Sequence edits to a minibinder against a bacterial VOC domain-containing protein

The target is a bacterial protein containing a VOC (vicinal oxygen chelate) domain, and the sequence used may cover only part of it. The site is an exposed β-strand and its neighbouring loops, approached by a 77-residue minibinder. All structures and outcomes here come from computational prediction, and real binding may differ.

Target sequence: MPPETPPPAGWPRLSSSVFYANASQAIAWLVDAFGFEVAIQVMSPDGSRVLHSQLLYGEAMIMVGEGGAEREPKFGIPCRSPLAVGGANTQCLMLFVDDVEAHCAQARAAGAIILAEPELHDYGPEYWADRSYGAQDPDGHMWWFTQRVRDPA

Starting binder sequence: KYYLHVYVNGKPVLVVEIEKDDNGRLDYKIDVNLKDDGDKYIADITVTDKDGNETTDDITVDDEDVDVMPEVEEVDN

Backbone model:
Amino acid sequence: MPPETPPPAGWPRLSSSVFYANASQAIAWLVDAFGFEVAIQVMSPDGSRVLHSQLLYGEAMIMVGEGGAEREPKFGIPCRSPLAVGGANTQCLMLFVDDVEAHCAQARAAGAIILAEPELHDYGPEYWADRSYGAQDPDGHMWWFTQRVRDPA
Amino acid sequence: KYYLHVYVNGKPVLVVEIEKDDNGRLDYKIDVNLKDDGDKYIADITVTDKDGNETTDDITVDDEDVDVMPEVEEVDN
């Protein structure tokens, strides 16, 4: 049964947790490179760890957490950065952006590895056209960014 | 008008008037910094609005597993 009650204002129905070897450094990088904005950041008493965070991109939200190999797993289940698991990804996130060429240029300038250059995918006049690129962040997470460049007729 | 209610572990801590930015999004940032207080912690909560104004309060919490929950209230004119 599909949900009928909307989530609270400002909350998406789904959000993702993304784990980094150094969450503080990753948060700063995501703001600079991908245009996220920090909504919540909870720091440990000595300021060395991010205990919780929420980053926004329009209506989208991610949580960035500590995923270094040395971190004690919550509930006995490790949540790790790709750096701690041989570069493996268990999720790949996609965001819609307003200007995918500009977004890609900024991500590249900030040090992202561009895995796929911005490319047009036109599904025909009854459908739509998207321009998308793929990037890898410094921890090795894979991201896709998409711009809807033409709506259906 | 919009009001941001910040709850920590289910207890109300702050209420701050917030505004939408130029893109129609609610614009705020919540920073929580824990401080050791013996067997407990003091959670310092700072809300920064779109203009950079800061509102701060604190609450005692038992451990580092702090649940921070924002809730936005819209009030009609």

In the starting model, the binder's third strand pairs with the target strand through backbone hydrogen bonds, running from binder Ile30 to Leu34 and from target Ala39 to Met43. A binder loop lies near target Glu37 at one end of this pairing, and several binder side chains gather around target Pro45 at the other. Each trial edits the running best, initially the starting binder, and is compared with it. Residues belong to the binder unless marked as the target's.

1. Introduced together, Asp27→His and Asp31→Ile are a predicted improvement for binding. In the loop, Asp27 holds a negative charge close to target Glu37, whereas His27 hydrogen-bonds to it. The similar approach of Asp21 to target Glu37 also disappears, as does a backbone hydrogen bond from Pro70 to target Trp11. On the third strand, Asp31 only grazes target Gln41, and Ile31 grazes both it and target Val38. Relief of charge repulsion is a plausible cause, although isoleucine may also help by favouring strand conformation. Both edits are carried forward.

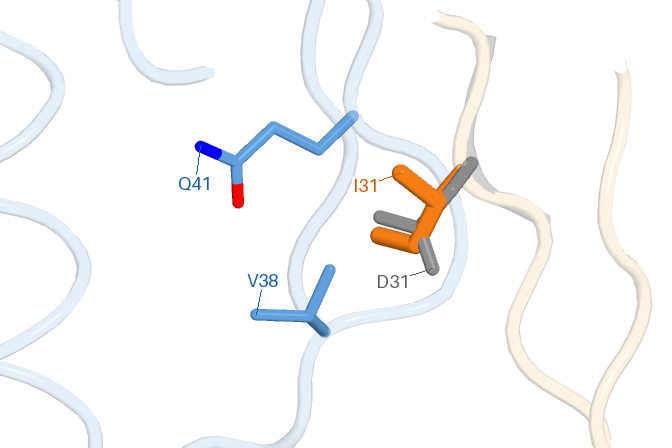
Asp31→Ile beside target Val38 and Gln41, with the old side chain in gray, the new one in orange and the target's residues in blue. Dashes in these pictures mark polar contacts in a single prediction; the description keeps to bonds found in a majority of the models.

2. Predicted binding after Lys29→Glu and Glu64→Ala deteriorates. Glu29 rests on target Val38 as the lysine does, but adds negative charge near the acidic end of the site. In its loop, Glu64 lies against target Pro45 and forms a salt bridge with target Arg49; the short alanine does neither and only brushes target Leu51. Leu34 also loses target Leu51, while Met69 gains target Trp11. Either the added charge or the thinner packing could be responsible, and neither edit is kept.

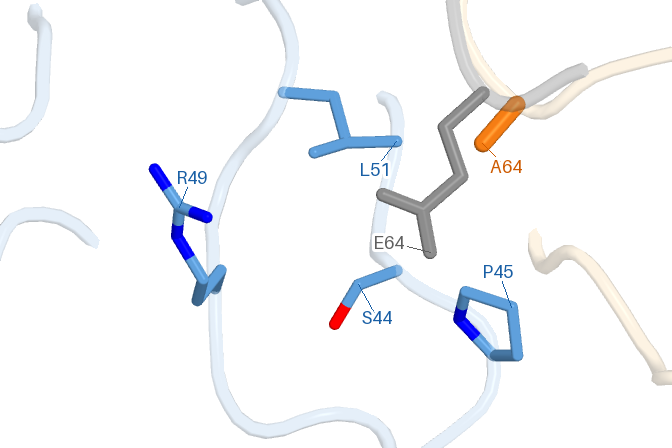
Glu64→Ala with target Ser44, Pro45, Arg49 and Leu51.

3. When Ile31→Gln and Leu34→Tyr are modelled, the complex is strongly destabilized. The variant has no reliable placement on the target, so its contacts cannot be read. In the running best, Ile31 is peripheral, while Leu34 hydrogen-bonds through its backbone to target Met43 and nestles against target Pro45 and Leu51. A large, polar-tipped ring may not fit there, although the glutamine could share the blame. Both edits are dropped.

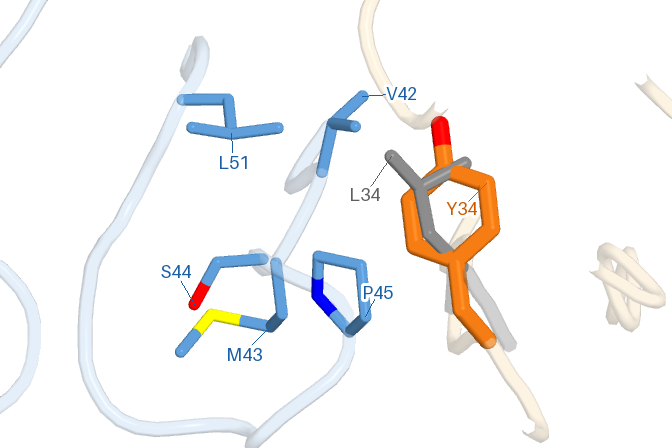
Leu34→Tyr with target Val42, Met43, Ser44, Pro45 and Leu51.

4. If the binder takes on Arg25→Ala and Glu64→Met, its engagement with the target is expected to be preserved. Ala25 gives up the arginine's contact with target Gly58 in the opposite loop. Met64 cannot form the salt bridge with target Arg49, but keeps target Pro45 and reaches target Leu51, and Met69 gains target Trp11. The salt bridge thus appears dispensable here, perhaps because a long nonpolar side chain compensates through packing. The running best is unchanged.

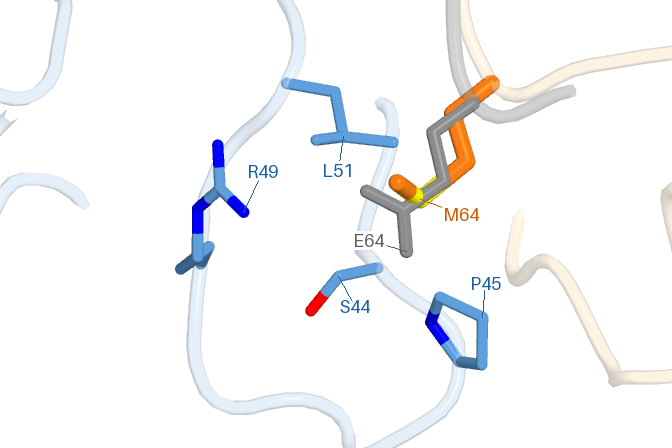
Glu64→Met with target Ser44, Pro45, Arg49 and Leu51.

5. In this binder, Tyr28→Phe and Leu34→Phe are predicted to be a major setback for binding. Loop residue 28 makes only glancing contact with target Val38 and Ala39, with or without its hydroxyl. Phe34 lies against target Val42 and Pro45, but loses target Leu51 and the backbone hydrogen bonding to target Met43. The contacts point to position 34, where a rigid ring may pry open the end of the strand pairing. The pair is discarded.

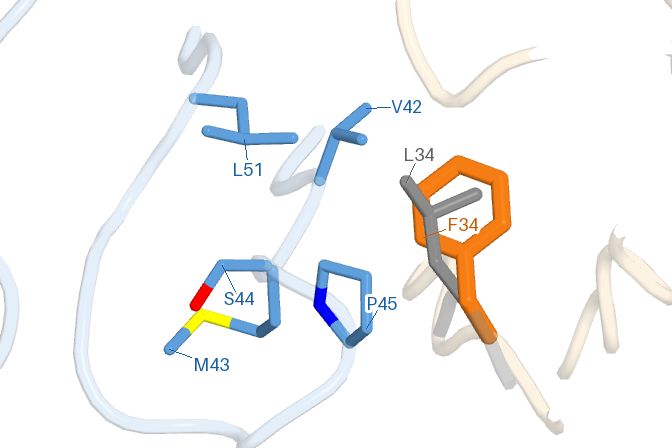
Leu34→Phe with target Val42, Met43, Ser44, Pro45 and Leu51.

6. Computed binding after Leu26→Tyr and Tyr28→Glu improves. Neither loop position changes its contacts: residue 26 has no consistent partner on the target, and residue 28 still just skims target Val38 and Ala39. Between them, His27 now packs against target Glu37 as well as hydrogen-bonding to it. The benefit may therefore be indirect, through a better-seated loop, and cannot be assigned to one edit. Both are carried forward into the new running best, in which Arg25 also forms a salt bridge with target Glu59.

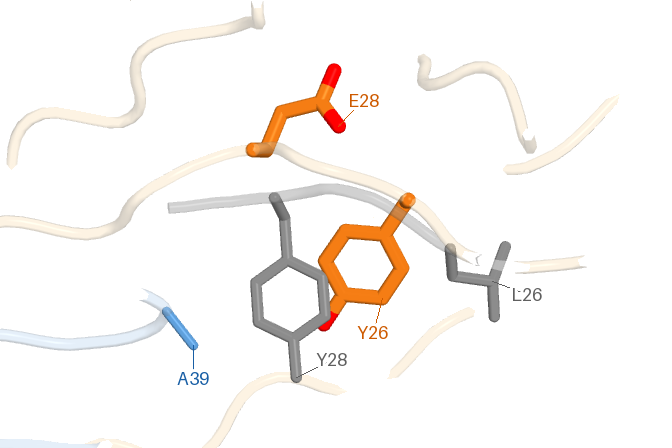
Tyr28→Glu and Leu26→Tyr near target Ala39.

7. With Val32→Ser and Asp36→Ser modelled, the complex is greatly destabilized. No dependable bound arrangement emerges. In the running best, Val32 sits at the centre of the pairing, hydrogen-bonded to the backbone of target Gln41 and Met43 and packed against target Val42, while Asp36 touches target Pro45. Serine offers less nonpolar surface than valine and favours strands less, which makes position 32 the likelier source, though it is not tested alone. Neither edit is retained.

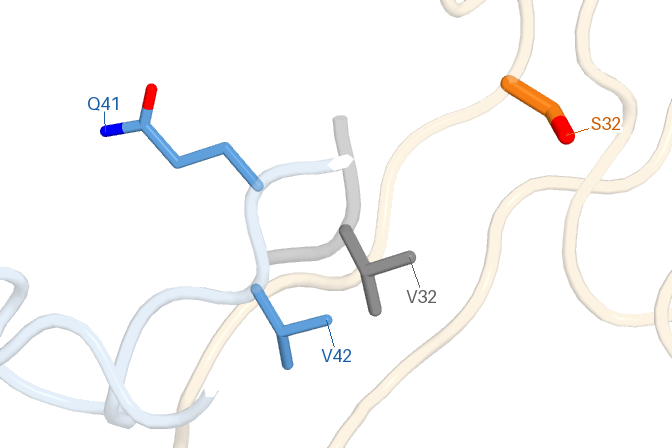
Val32→Ser, laid onto the earlier design's pose, with target Gln41 and Val42.

8. With Arg25→Lys and His27→Asp, engagement of the target is predicted to be impaired. Lys25 keeps the positive charge but only brushes target Gly58 and Glu59, and the arginine's salt bridge is gone. Asp27 loses the histidine's hydrogen bond and packing with target Glu37 and finds no other stable contact. This fits the idea that the two target glutamates favour hydrogen-bond donors able to reach them and disfavour another carboxylate. The running best stands.

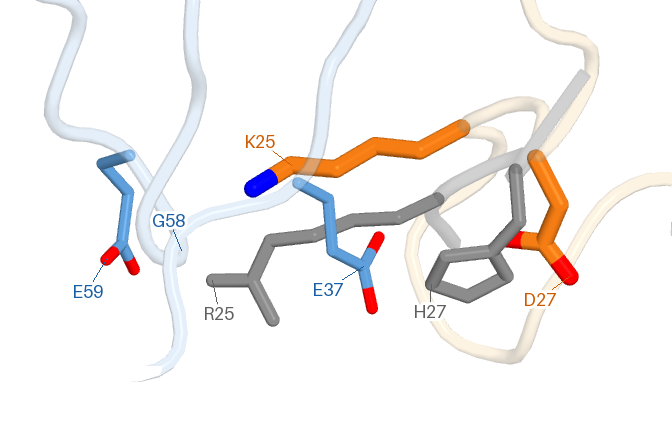
Arg25→Lys and His27→Asp with target Glu37, Gly58 and Glu59.

9. Introduced into this binder, Asp36→Glu and Thr60→Val are a neutral change for predicted binding. At the end of the third strand, the longer Glu36 touches target Pro45 just as the aspartate does. Position 60, on the fifth strand, has no persistent target contact as either threonine or valine. The interface appears indifferent to both edits, and they are not carried forward.

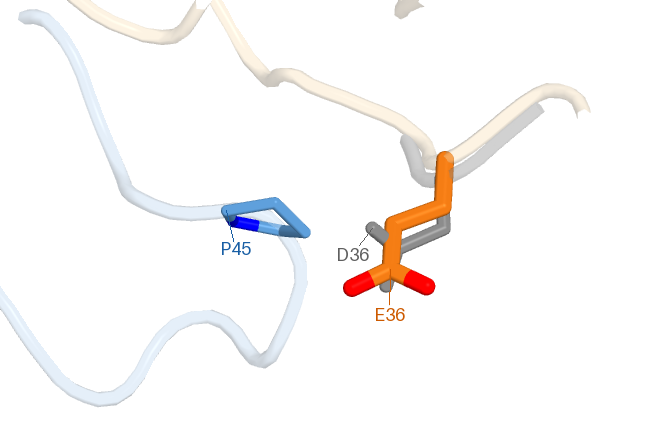
Asp36→Glu beside target Pro45.

10. Predicted binding after Arg25→Leu and Val68→Tyr deteriorates sharply. Leu25 lies against target Gly58 and Glu59 but cannot form the salt bridge. On the sixth strand, Val68 packs against target Ile40; Tyr68 meets target Val42 instead, and Pro70 loses target Ile40 as well. Since an earlier binder tolerates alanine at position 25 (trial 4), uncovering the target's hydrophobic isoleucine may be the greater cost, although that earlier binder has no salt bridge there to lose. Both edits are dropped.

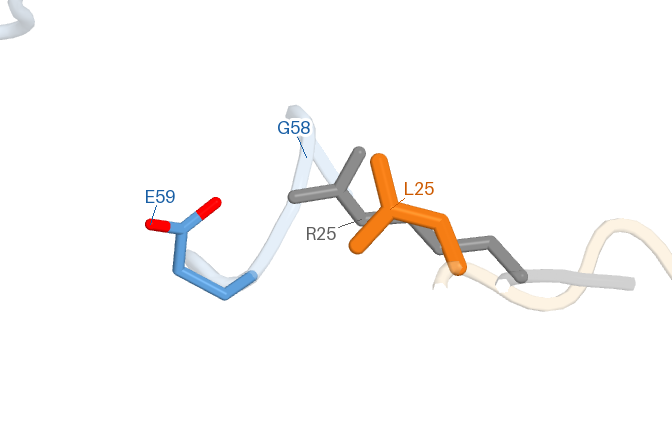
Arg25→Leu with target Gly58 and Glu59.

11. When Leu34→Asp and Glu64→Asp are modelled, the complex is severely destabilized. The variant's position on the target is too uncertain to yield contacts. In the running best, both original residues cover target Pro45 and Leu51, and Glu64 also pairs with target Arg49. Two short carboxylates would probably cover this nonpolar patch poorly, be costly to bury and repel each other. Neither is kept.

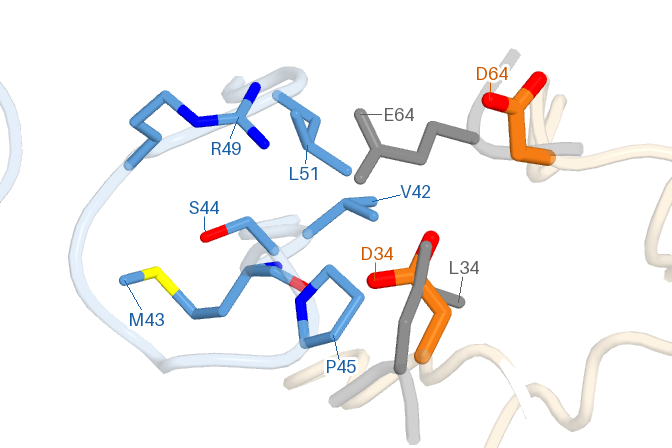
Leu34→Asp and Glu64→Asp, laid onto the earlier design's pose, with target Val42, Met43, Ser44, Pro45, Arg49 and Leu51.

12. If the binder takes on Ile30→Gln and Tyr41→Met, its engagement is expected to be impaired. Gln30 keeps the backbone hydrogen bonds to target Ala39 and Gln41 and still touches target Ile40. On the fourth strand, Met41 takes over the tyrosine's contact with target Pro45, though Leu34 loses target Leu51. These small changes explain the result only partly; a polar amide may simply be a poorer neighbour for the target's isoleucine. The running best is unchanged.

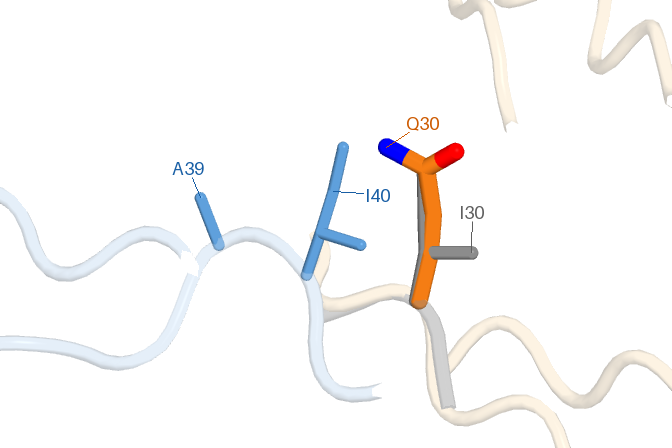
Ile30→Gln with target Ala39 and Ile40.

13. Introduced together, His27→Asn and Ile31→Ser are a large predicted setback for binding. Asn27 does not hold on to target Glu37, and Arg25 loses its salt bridge to target Glu59. Ser31 still grazes target Gln41 but no longer target Val38. Asparagine is uncharged, so avoiding repulsion may not be enough at position 27, and serine may also loosen the strand. The pair is discarded.

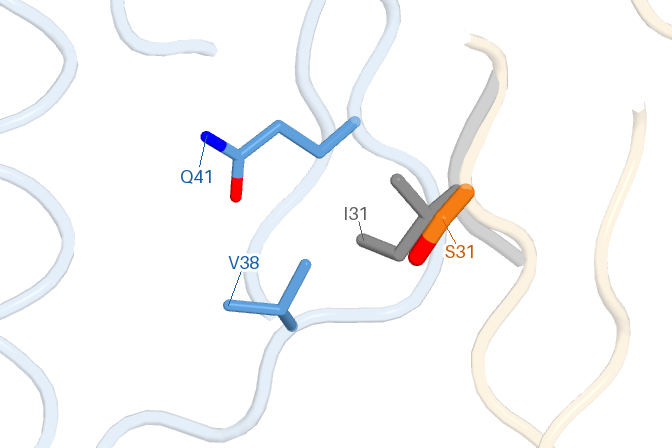
Ile31→Ser with target Val38 and Gln41.

14. Computed binding after Ile30→Ala and Asn33→Leu deteriorates greatly. Ala30 retains the backbone hydrogen bonds to target Ala39 and Gln41 but is too short to reach target Ile40. Further along the strand, Leu33 packs against target Met43, which the asparagine only skims, and Met69 gains target Trp11. The added contacts do not rescue the variant, suggesting that backbone pairing needs the support of side-chain packing on target Ile40. Neither edit is retained.

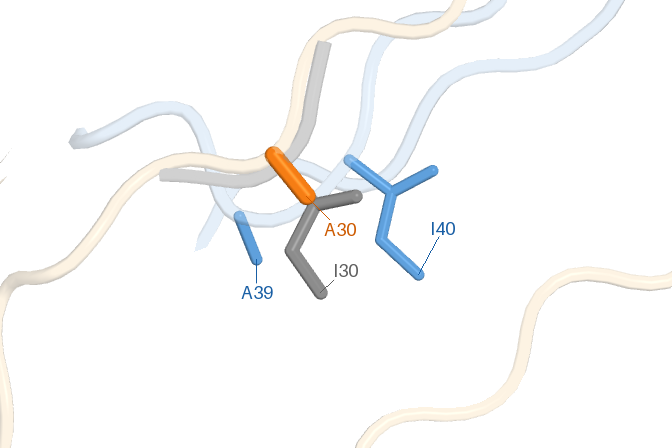
Ile30→Ala with target Ala39 and Ile40.

15. With Lys29→Leu and Leu34→Ser modelled, the complex is strongly destabilized. Without a credible bound arrangement, the fate of the Lys29 contact with target Val38 is unknown. Serine is too small and polar to be expected to replace leucine against target Pro45 and Leu51. With trials 3, 5 and 11, this suggests that position 34 is demanding in both size and polarity, although a second edit accompanies it each time. The running best stands.

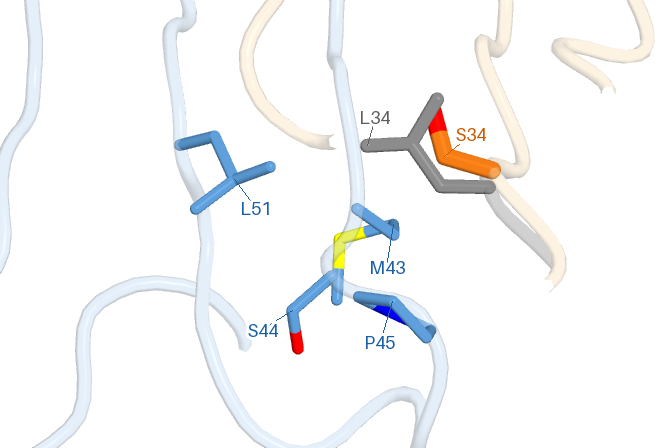
Leu34→Ser, laid onto the earlier design's pose, with target Met43, Ser44, Pro45 and Leu51.

16. With Lys35→Val and Asp36→Asn, engagement of the target is predicted to be preserved. At the end of the third strand, Val35 gives up the lysine's faint contact with target Pro45, while Asn36 maintains the aspartate's packing there. Neither charge seems necessary, which is reasonable opposite an uncharged proline ring. The edits are not carried forward.

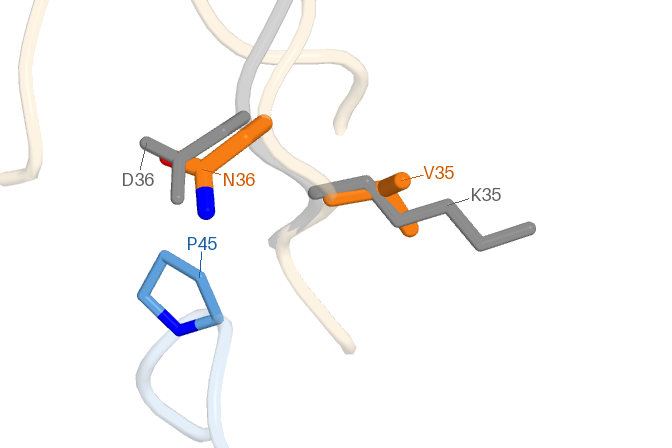
Asp36→Asn and Lys35→Val beside target Pro45.

17. In this binder, Leu34→Phe and Glu64→Gln are a predicted setback for binding. Phe34 touches target Val42, Met43 and Pro45 but, as in trial 5, loses target Leu51 and the backbone hydrogen bonding to target Met43. Gln64 keeps its packing on target Pro45 and Leu51 without the salt bridge to target Arg49. Because that bridge can be lost without net cost in trial 4, the phenylalanine is the more probable cause. Both edits are dropped.

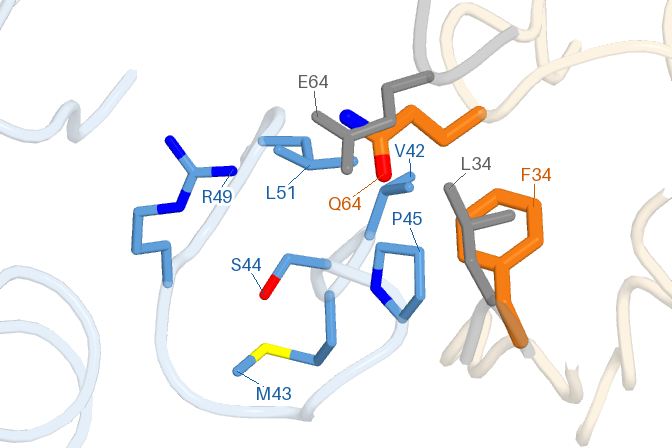
Leu34→Phe and Glu64→Gln with target Val42, Met43, Ser44, Pro45, Arg49 and Leu51.

18. Predicted binding after Ile31→Gln and Val68→Met deteriorates. Gln31 packs against target Gln41 and hydrogen-bonds to its backbone, a closer engagement than the isoleucine makes, and Met68 keeps the valine's contact with target Ile40. The contacts do not account for the decline. One possibility is that flexible side chains brace these strands less well than the β-branched residues they replace. Neither edit is kept.

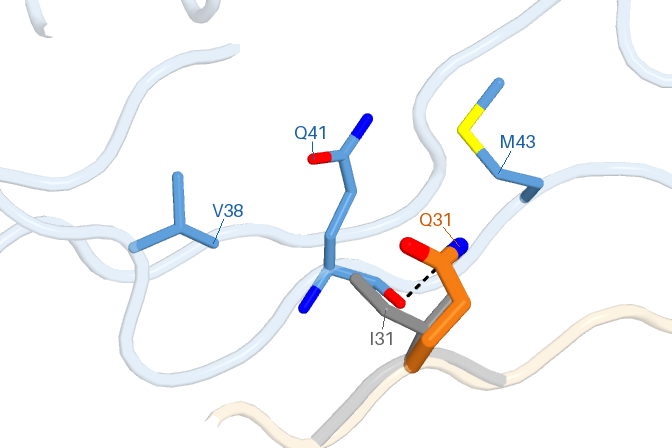
Ile31→Gln with target Val38, Gln41 and Met43.

The best design overall is that of trial 6, which carries Leu26→Tyr, Asp27→His, Tyr28→Glu and Asp31→Ile. Its interface is modelled with confidence, and its predicted binding is far better than that of the starting binder.

Final binder sequence: KYYLHVYVNGKPVLVVEIEKDDNGRYHEKIIVNLKDDGDKYIADITVTDKDGNETTDDITVDDEDVDVMPEVEEVDN

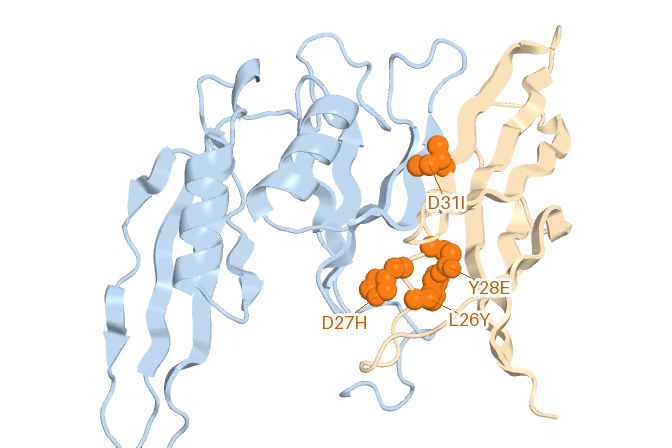
The whole final complex, with the target in pale blue, the binder in pale orange and the side chains that differ from the start as orange spheres.

Because all edits come in pairs, preferences at single positions remain inferences. The predictions favour a binder strand that pairs with the backbone of target Ala39, Gln41 and Met43 and supports that pairing with aliphatic side chains: Ile30 on target Ile40, Val32 on target Val42, and Leu34 on target Pro45 and Leu51. Val68 and Pro70 complete the cover of target Ile40, Lys29 rests on target Val38, and Ile31 may help as a strand former. Around target Pro45, alongside Tyr41, position 64 appears to need length more than charge, and position 36 accepts aspartate, glutamate or asparagine. At the acidic end, the models favour His27 against target Glu37 and Arg25 against target Glu59, in a loop flanked by Tyr26 and Glu28 around the histidine. They argue against a negative charge facing target Glu37, small or polar residues at positions 30, 32 and 34, and aromatic rings at positions 34 and 68.